The target was an ADF-H domain-containing protein from Strongyloidea, or possibly one domain of it, with the sequence: DCSIDEVREELPQQQPRFLLISYTLHHSDGRTSYPMCLVFYSPDGCSPELQMMYAGSRNNLVKECELTKNFEIRDAEELTKEYLDSKLS

The starting binder was a 94-residue minibinder with the sequence: QAPAGFAILEVDPKDGEVRARLYFPGGRPKDQRYKYKKDEDPNAFARMLVRALKAMRKDYRKWLAKNGGDPDLFDDDGDIVVAVPAAKKKKKKQ

The two are predicted to dock like this:
Amino acid sequence: DCSIDEVREELPQQQPRFLLISYTLHHSDGRTSYPMCLVFYSPDGCSPELQMMYAGSRNNLVKECELTKNFEIRDAEELTKEYLDSKLS
Amino acid sequence: QAPAGFAILEVDPKDGEVRARLYFPGGRPKDQRYKYKKDEDPNAFARMLVRALKAMRKDYRKWLAKNGGDPDLFDDDGDIVVAVPAAKKKKKKQ
Repeated sequence: DCSIDEVREELPQQQPRFLLISYTLHHSDGRTSYPMCLVFYSPDGCSPELQMMYAGSRNNLVKECELTKNFEIRDAEELTKEYLDSKLS
Repeated sequence: QAPAGFAILEVDPKDGEVRARLYFPGGRPKDQRYKYKKDEDPNAFARMLVRALKAMRKDYRKWLAKNGGDPDLFDDDGDIVVAVPAAKKKKKKQ
């Protein structure tokens, strides 16, 4: 299994990344769903040019891939199960 | 307590490459590499990212279908729904 901790540990300290994450969400009515979200990782210390390339691509990715949820984090330590749970509920 | 299903971990636009690592629940990560000519089109980077994400979404939908989900079925929030034991089983159209 892939865990959020593994993803967080692979994030570079000064380079941006896009993450496409799907969660297993168990609803109280018995449904199981897999919400899909885009996380834009934009840490401090990135080159401005690289940051602009990623930031400029974000809206297009959300639109073209029909993603209903997208979020931005500035620090790899923000990428936790608790963070995603709070954003997806 | 939703585990990460899959993610893109690495995109390196500096050398004209987009590298994506795909994670699937219960599967090995899959690496894909796309080359683009960054001087040819100012949007080449964005288009390669879109292509990579669409490919990953397609593979994820295949995984869902193998695990009891209906890749054409979405709930009210636009989320793909997998096996509904009690609440809702919808055939959208015919």

The site spanned both strands and helices of the target. The binder's first strand paired with the target strand carrying L20 and S22. The binder's first helix lay across a largely nonpolar surface, running from target M53 and Y54 past F18, L20, L61 and C65 to M36 and Y34. All complexes were modeled, so the structures and binding outcomes are predictions rather than measurements. Each variant was made from the best design so far, called the reference, and compared with it. Mutated positions always belong to the binder.

The first variant changed F to Y at position 45, in the first helix, where the phenylalanine rested against target M53 and Y54. Predicted affinity increased greatly, and the variant became the reference. The tyrosine kept the contact with M53 but not with Y54. Its added hydroxyl may have suited a partly exposed position better than a bare ring, although this model showed no new hydrogen bond to explain the gain.

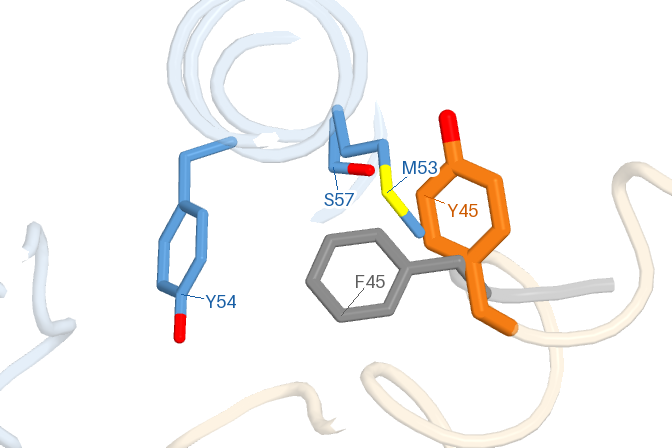
F to Y at position 45 near target M53, Y54 and S57, with the old side chain in gray, the new one in orange and target residues in blue. In every panel, a dashed line is a polar contact in that particular model; a bond that most other predictions lack is treated as absent in the text.

In the loop after the first strand, P was changed to L at position 13. The proline had nestled against target L50 and M53. This variant was inferior by the score and was set aside. Leucine reached only M53. Proline restricts the backbone as well as offering a nonpolar surface, so the mutation probably cost both a contact and some of the loop's shape.

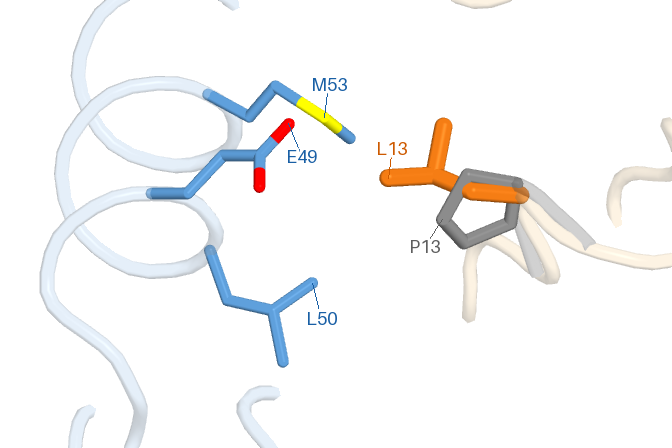
P to L at position 13, with target E49, L50 and M53.

Two mutations came together next: Y to K at position 45, which lay against target M53, and V to Y at position 82, a loop residue that only grazed target T32. Predicted affinity decreased sharply, and neither was kept. The variant could not be placed on the target with confidence, so its contacts were unknown. The loss of the ring at 45, the added bulk at 82, or both could have been responsible.

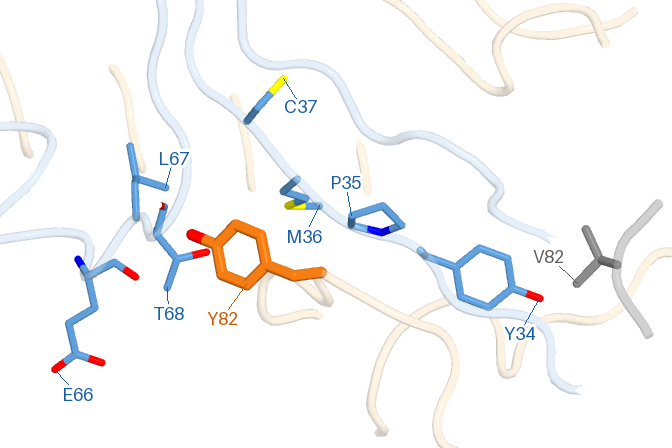
V to Y at position 82, with the variant laid onto the earlier design's pose beside target Y34, P35, M36 and L67.

Another variant combined E to N at position 10 with Y to E at position 60. Binder E10, in the first strand, had formed a salt bridge with target R17, while Y60, in the first helix, had covered target S22 and M36. The pair was expected to reduce affinity and was dropped. N10 still touched R17, with a hydrogen bond in place of the salt bridge. E60 formed a hydrogen bond to S22 but lost the ring's packing. A carboxylate is plausibly a poor cover for methionine, though the effects of the two mutations could not be separated.

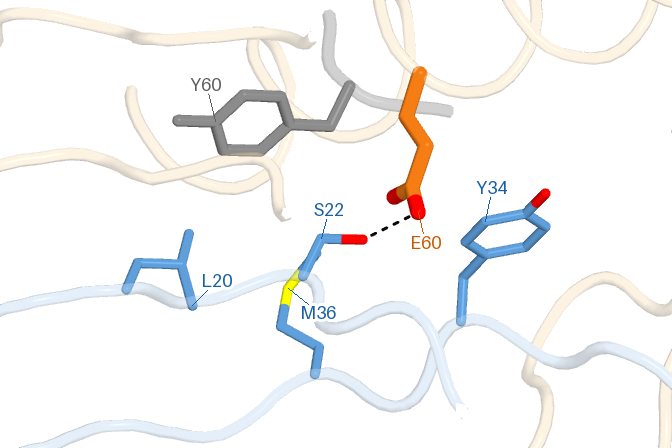
Y to E at position 60, with target L20, S22, Y34 and M36.

Y to R at position 45, the residue against target M53, was then paired with P to S at position 85, a loop site with no lasting target contact. Predicted affinity was essentially unchanged, and the reference stayed. Arginine also lay against M53, and S85 remained clear of the target. A long side chain with a flat, polar end could apparently stand in for tyrosine, at least alongside the serine.

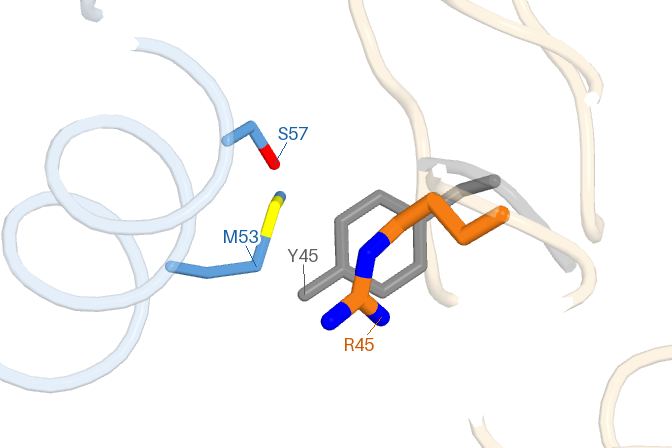
Y to R at position 45, with target M53 and S57.

The loop residue Y36 made only glancing contact with target M53. Changing Y to Q at position 36 gave a variant that was far inferior by the score, so the tyrosine was retained. Glutamine had no steady contact with the target. So small a loss at the interface hardly explained the result, and the ring may instead have supported the binder's own structure.

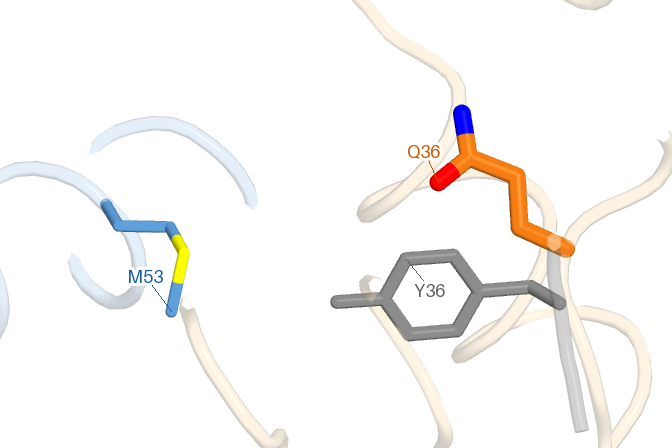
Y to Q at position 36, with target M53.

Within the first helix, L was changed to A at position 49, where the leucine met target F18 and L61. The mutation was expected to reduce affinity substantially and was not adopted. Alanine still touched L61 but no longer reached F18. Shortening a side chain between hydrophobic neighbors tends to leave a cavity, which was the likely cost here.

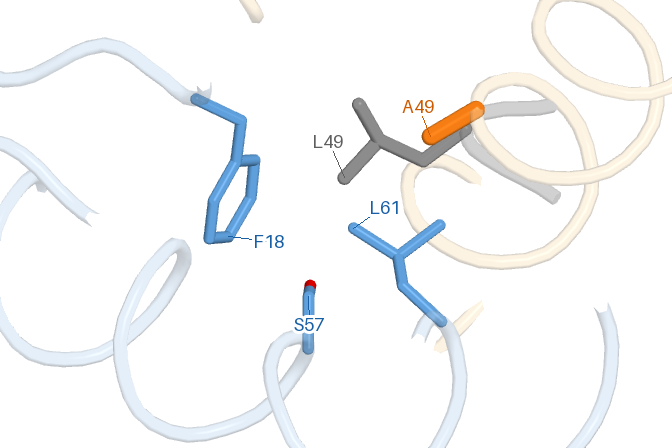
L to A at position 49, with target F18, S57 and L61.

The next mutation was Y to H at position 60, replacing the ring that lay over target S22 and M36. Predicted affinity increased, and this variant became the reference. Histidine preserved the packing against both residues and made a hydrogen bond to S22. Elsewhere, binder Y45 gained a hydrogen bond to the backbone of target M53. The smaller, polar ring seemed to serve the serine and the methionine at once, whereas glutamate had offered only the hydrogen bond.

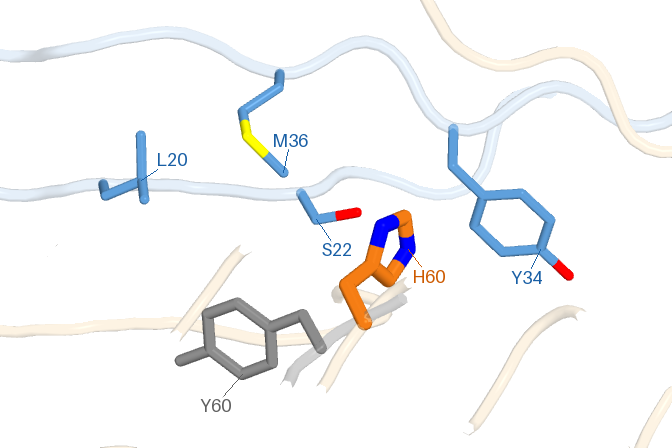
Y to H at position 60, with target L20, S22, Y34 and M36.

On the same helix, V was changed to W at position 50. The valine had sat against target L61 and E64. A large decrease in predicted affinity followed, and the variant was discarded. Tryptophan touched E64 and formed a hydrogen bond to its backbone, but lost L61. The indole was probably too large to settle where valine had, and the new polar contact did not compensate.

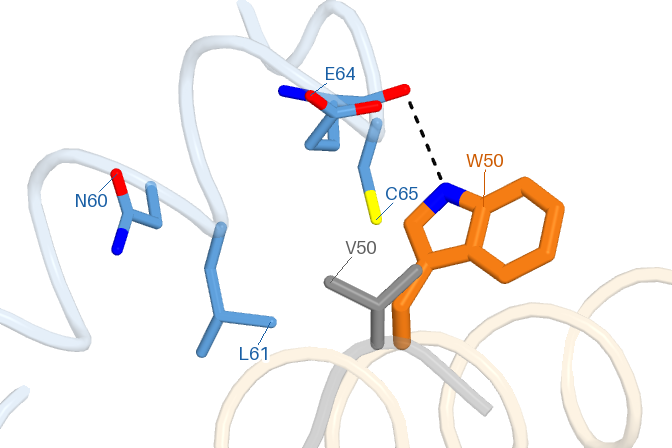
V to W at position 50, with target N60, L61, E64 and C65.

One helical turn along, K was changed to L at position 54, a residue in contact with target C65. The variant and the reference were about level by the score, and lysine stayed. Leucine touched C65 too, while binder V50 lost its contact with target L61. The hydrocarbon part of either side chain seemed sufficient for C65, with little depending on the charge.

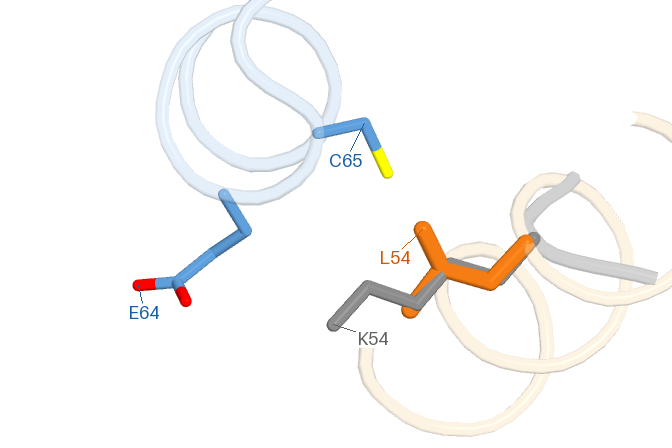
K to L at position 54, with target E64 and C65.

In the second strand, R was changed to S at position 21, where the arginine formed a salt bridge with target E10. Predicted affinity fell steeply, so the mutation was not carried forward. Serine made no lasting target contact, and the binder also lost the hydrogen bond from Y45 to target M53 and the contact of V50 with target L61. Being short and neutral, serine could not replace the charge pair, which may have helped hold the binder in position.

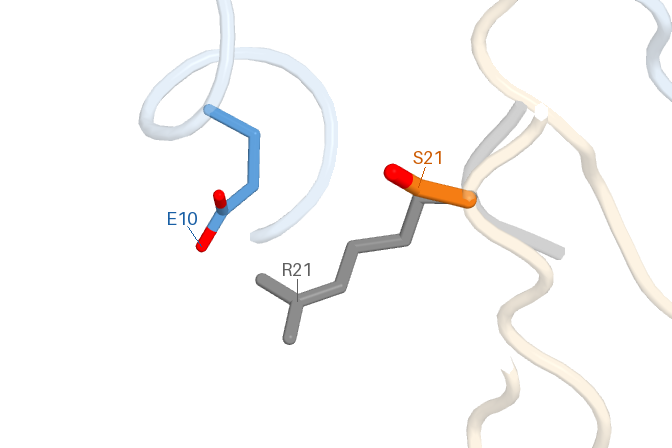
R to S at position 21, with target E10.

The binder's own E10 lay against target R17 and formed a salt bridge with it. Changing E to R at position 10 left predicted affinity much as it was, and the reference was unchanged. The new arginine still rested against R17, despite bringing like charges close together. This salt bridge therefore appeared dispensable, perhaps because water screened the charges. That cast suspicion on E60 in the earlier double mutant, without proving it the cause.

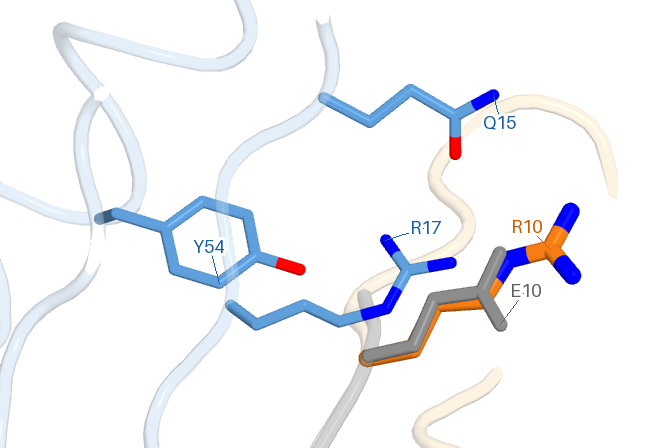
E to R at position 10, with target Q15, R17 and Y54.

The following variant changed Y to F at position 45, restoring the starting residue. In the reference, the tyrosine lay against target M53 and donated a hydrogen bond to its backbone. The variant was markedly inferior by the score, and tyrosine was kept. Phenylalanine touched M53 and S57 but could not make the hydrogen bond. The hydroxyl had now been favored in two backgrounds. Together with the tolerance of arginine, this suggested that the position benefited from a polar tip as well as packing.

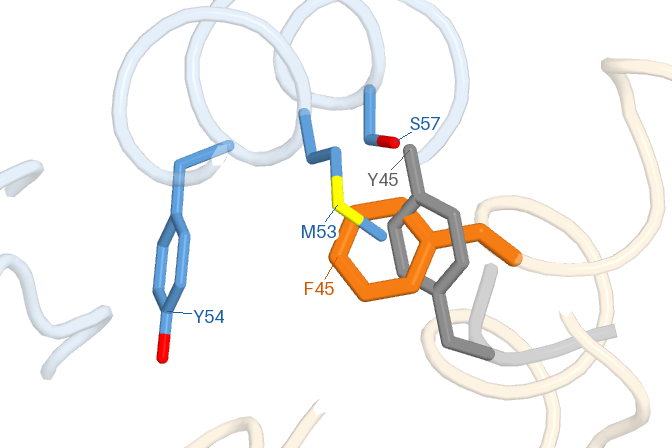
Y to F at position 45, with target M53, Y54 and S57.

Two loop mutations were then combined, P to Q at position 3 and F to L at position 24. The proline had leaned on target Y23, and the phenylalanine had just brushed target C2. The pair was expected to enhance affinity, and both entered the new reference. Q3 kept the contact with Y23, reached target S3 and formed a hydrogen bond to its backbone. L24 remained at the fringe of C2. The glutamine amide offered the more visible explanation, but neither mutation was tested alone.

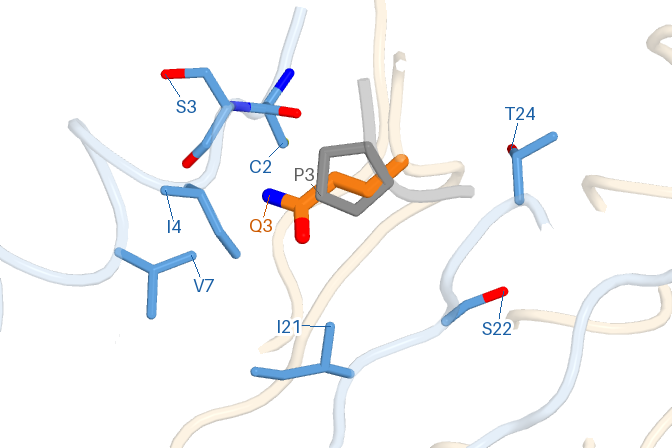
P to Q at position 3, with target C2, S3, I4, V7 and S22.

Next, Y was changed to L at position 36, the loop site that skimmed target M53. Predicted affinity decreased greatly, and the reference stood. Leucine had no steady target contact. Other contacts shifted, and binder Y45 lost both its hydrogen bond to target M53 and its contact with S57. Since neither polar glutamine nor nonpolar leucine could substitute, the tyrosine may have been needed to organize this part of the binder.

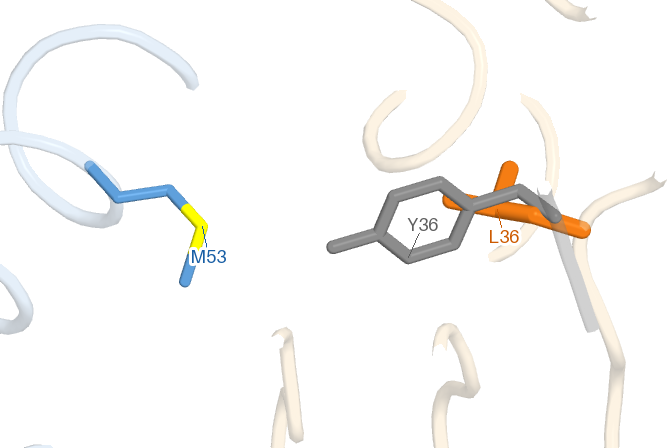
Y to L at position 36, with target M53.

In a later loop, G was changed to N at position 78, where glycine had no persistent contact with the target. The mutation was expected to have little effect on affinity and was not retained. Asparagine came lightly up against target Y34, P35, M36, E66 and T68, and binder F74 gained a contact with Y34. There seemed to be room for a side chain, but such loose contacts added little.

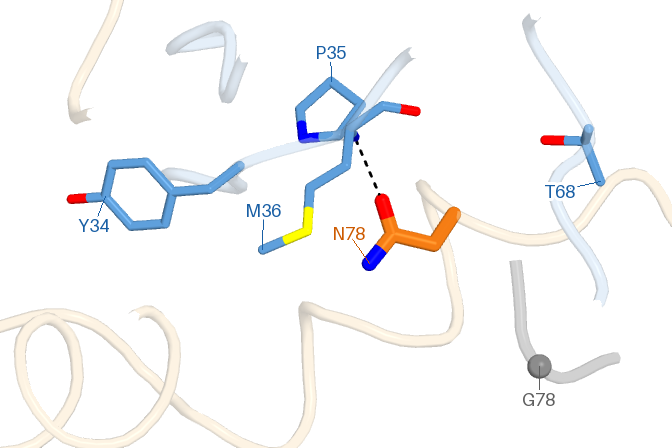
G to N at position 78, with the old binder laid onto the new pose beside target Y34, P35, M36 and T68.

A further variant joined L to A at position 9 with V to P at position 84. L9, in the first strand, engaged target F18 through both backbone hydrogen bonding and side-chain packing, while V84, in a loop, scarcely met target T32. The variant was inferior by the score and was left behind. A9 preserved the backbone pairing but lost the packing, and P84 lay against target G30. Uncovering F18 was a plausible cause, as at position 49, although the proline may have contributed.

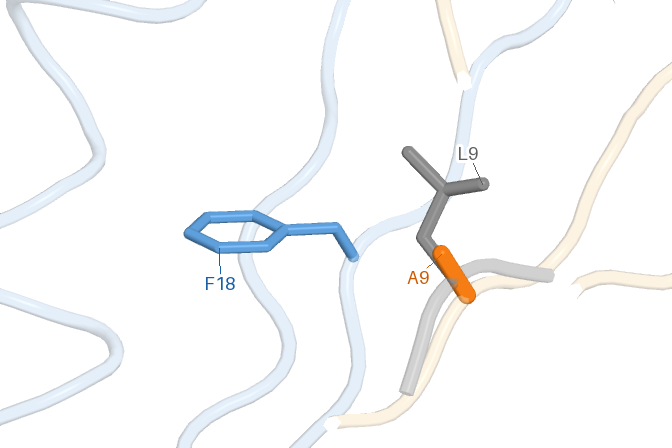
L to A at position 9, with target F18.

At the end of the first strand, D was changed to E at position 12. The aspartate had no stable contact with the target. This mutation was expected to reduce affinity greatly, and aspartate was kept. Glutamate made no steady contact either, and binder Y45 no longer touched target S57. The contacts did not account for so large an effect. One possibility was that the shorter side chain stabilized the adjoining loop, as aspartate often does.

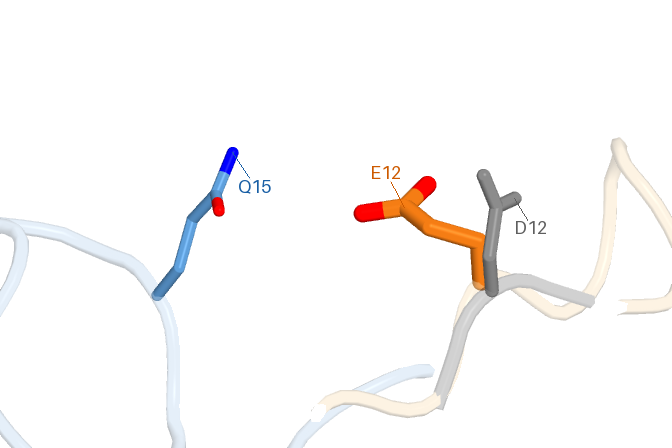
D to E at position 12, with target Q15.

A to S at position 4 was combined with I to F at position 80. A4, in the first strand, paired with the backbone of target S22, and I80, in a loop, lightly touched target Y34. Predicted affinity decreased sharply, and neither mutation was adopted. S4 kept the pairing, added hydrogen bonds to target S22 and T24, and touched Y34, while F80 formed a backbone hydrogen bond with Y34. Binder Y45 again lost S57. The added contacts did not explain the decline, which could not be assigned to either mutation. Polar groups must shed water to pair, so extra hydrogen bonds need not bring a net gain.

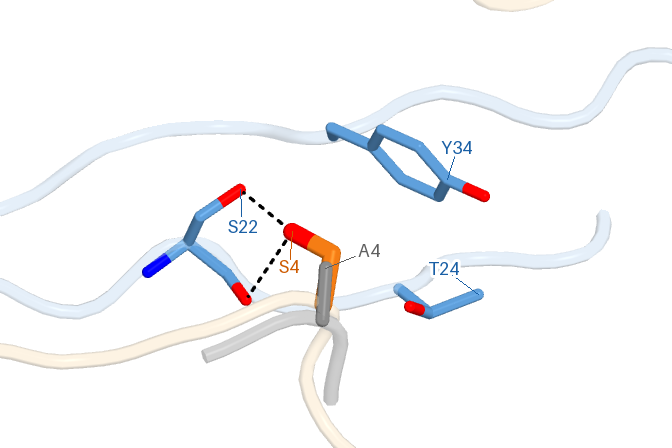
A to S at position 4, with target S22, T24 and Y34.

The best design overall carried P to Q at position 3, F to L at position 24, F to Y at position 45 and Y to H at position 60. It was far superior to the start by the score, and its interface was predicted with confidence. Its sequence was: QAQAGFAILEVDPKDGEVRARLYLPGGRPKDQRYKYKKDEDPNAYARMLVRALKAMRKDHRKWLAKNGGDPDLFDDDGDIVVAVPAAKKKKKKQ

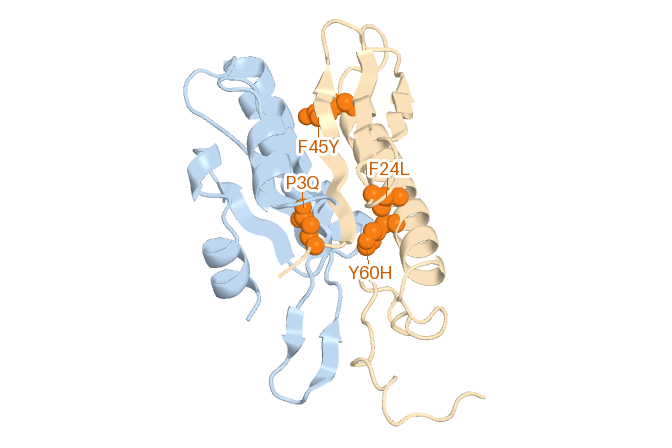
The whole final complex, with the target in pale blue, the binder in pale orange and the side chains that differ from the start as orange spheres.

Against this target, the predictions favored a binder whose first strand paired through its backbone with target F18, L20 and S22, and whose first helix covered the neighboring hydrophobic surface with closely fitted side chains. That meant leucine at 49, and probably at 9, against target F18, and a compact valine at 50 against L61. In the final model, binder L53 also met target L20, L61, C65 and L67, although that position was never varied. Around this core, the predictions favored side chains that combined packing with a polar group: tyrosine at 45 for target M53, histidine at 60 for S22 and M36 and, less certainly, glutamine at 3 for S3. They also favored arginine at 21 opposite target E10 and proline at 13 against L50 and M53. Charge mattered little at binder positions 10 and 54.

The changes to avoid were shortening the side chains over target F18, adding bulk at 50, removing the polar tip at 45 and breaking the salt bridge from 21. Binder Y36 and D12 were also best left alone, because predicted affinity depended heavily on them even though they had little or no contact with the target.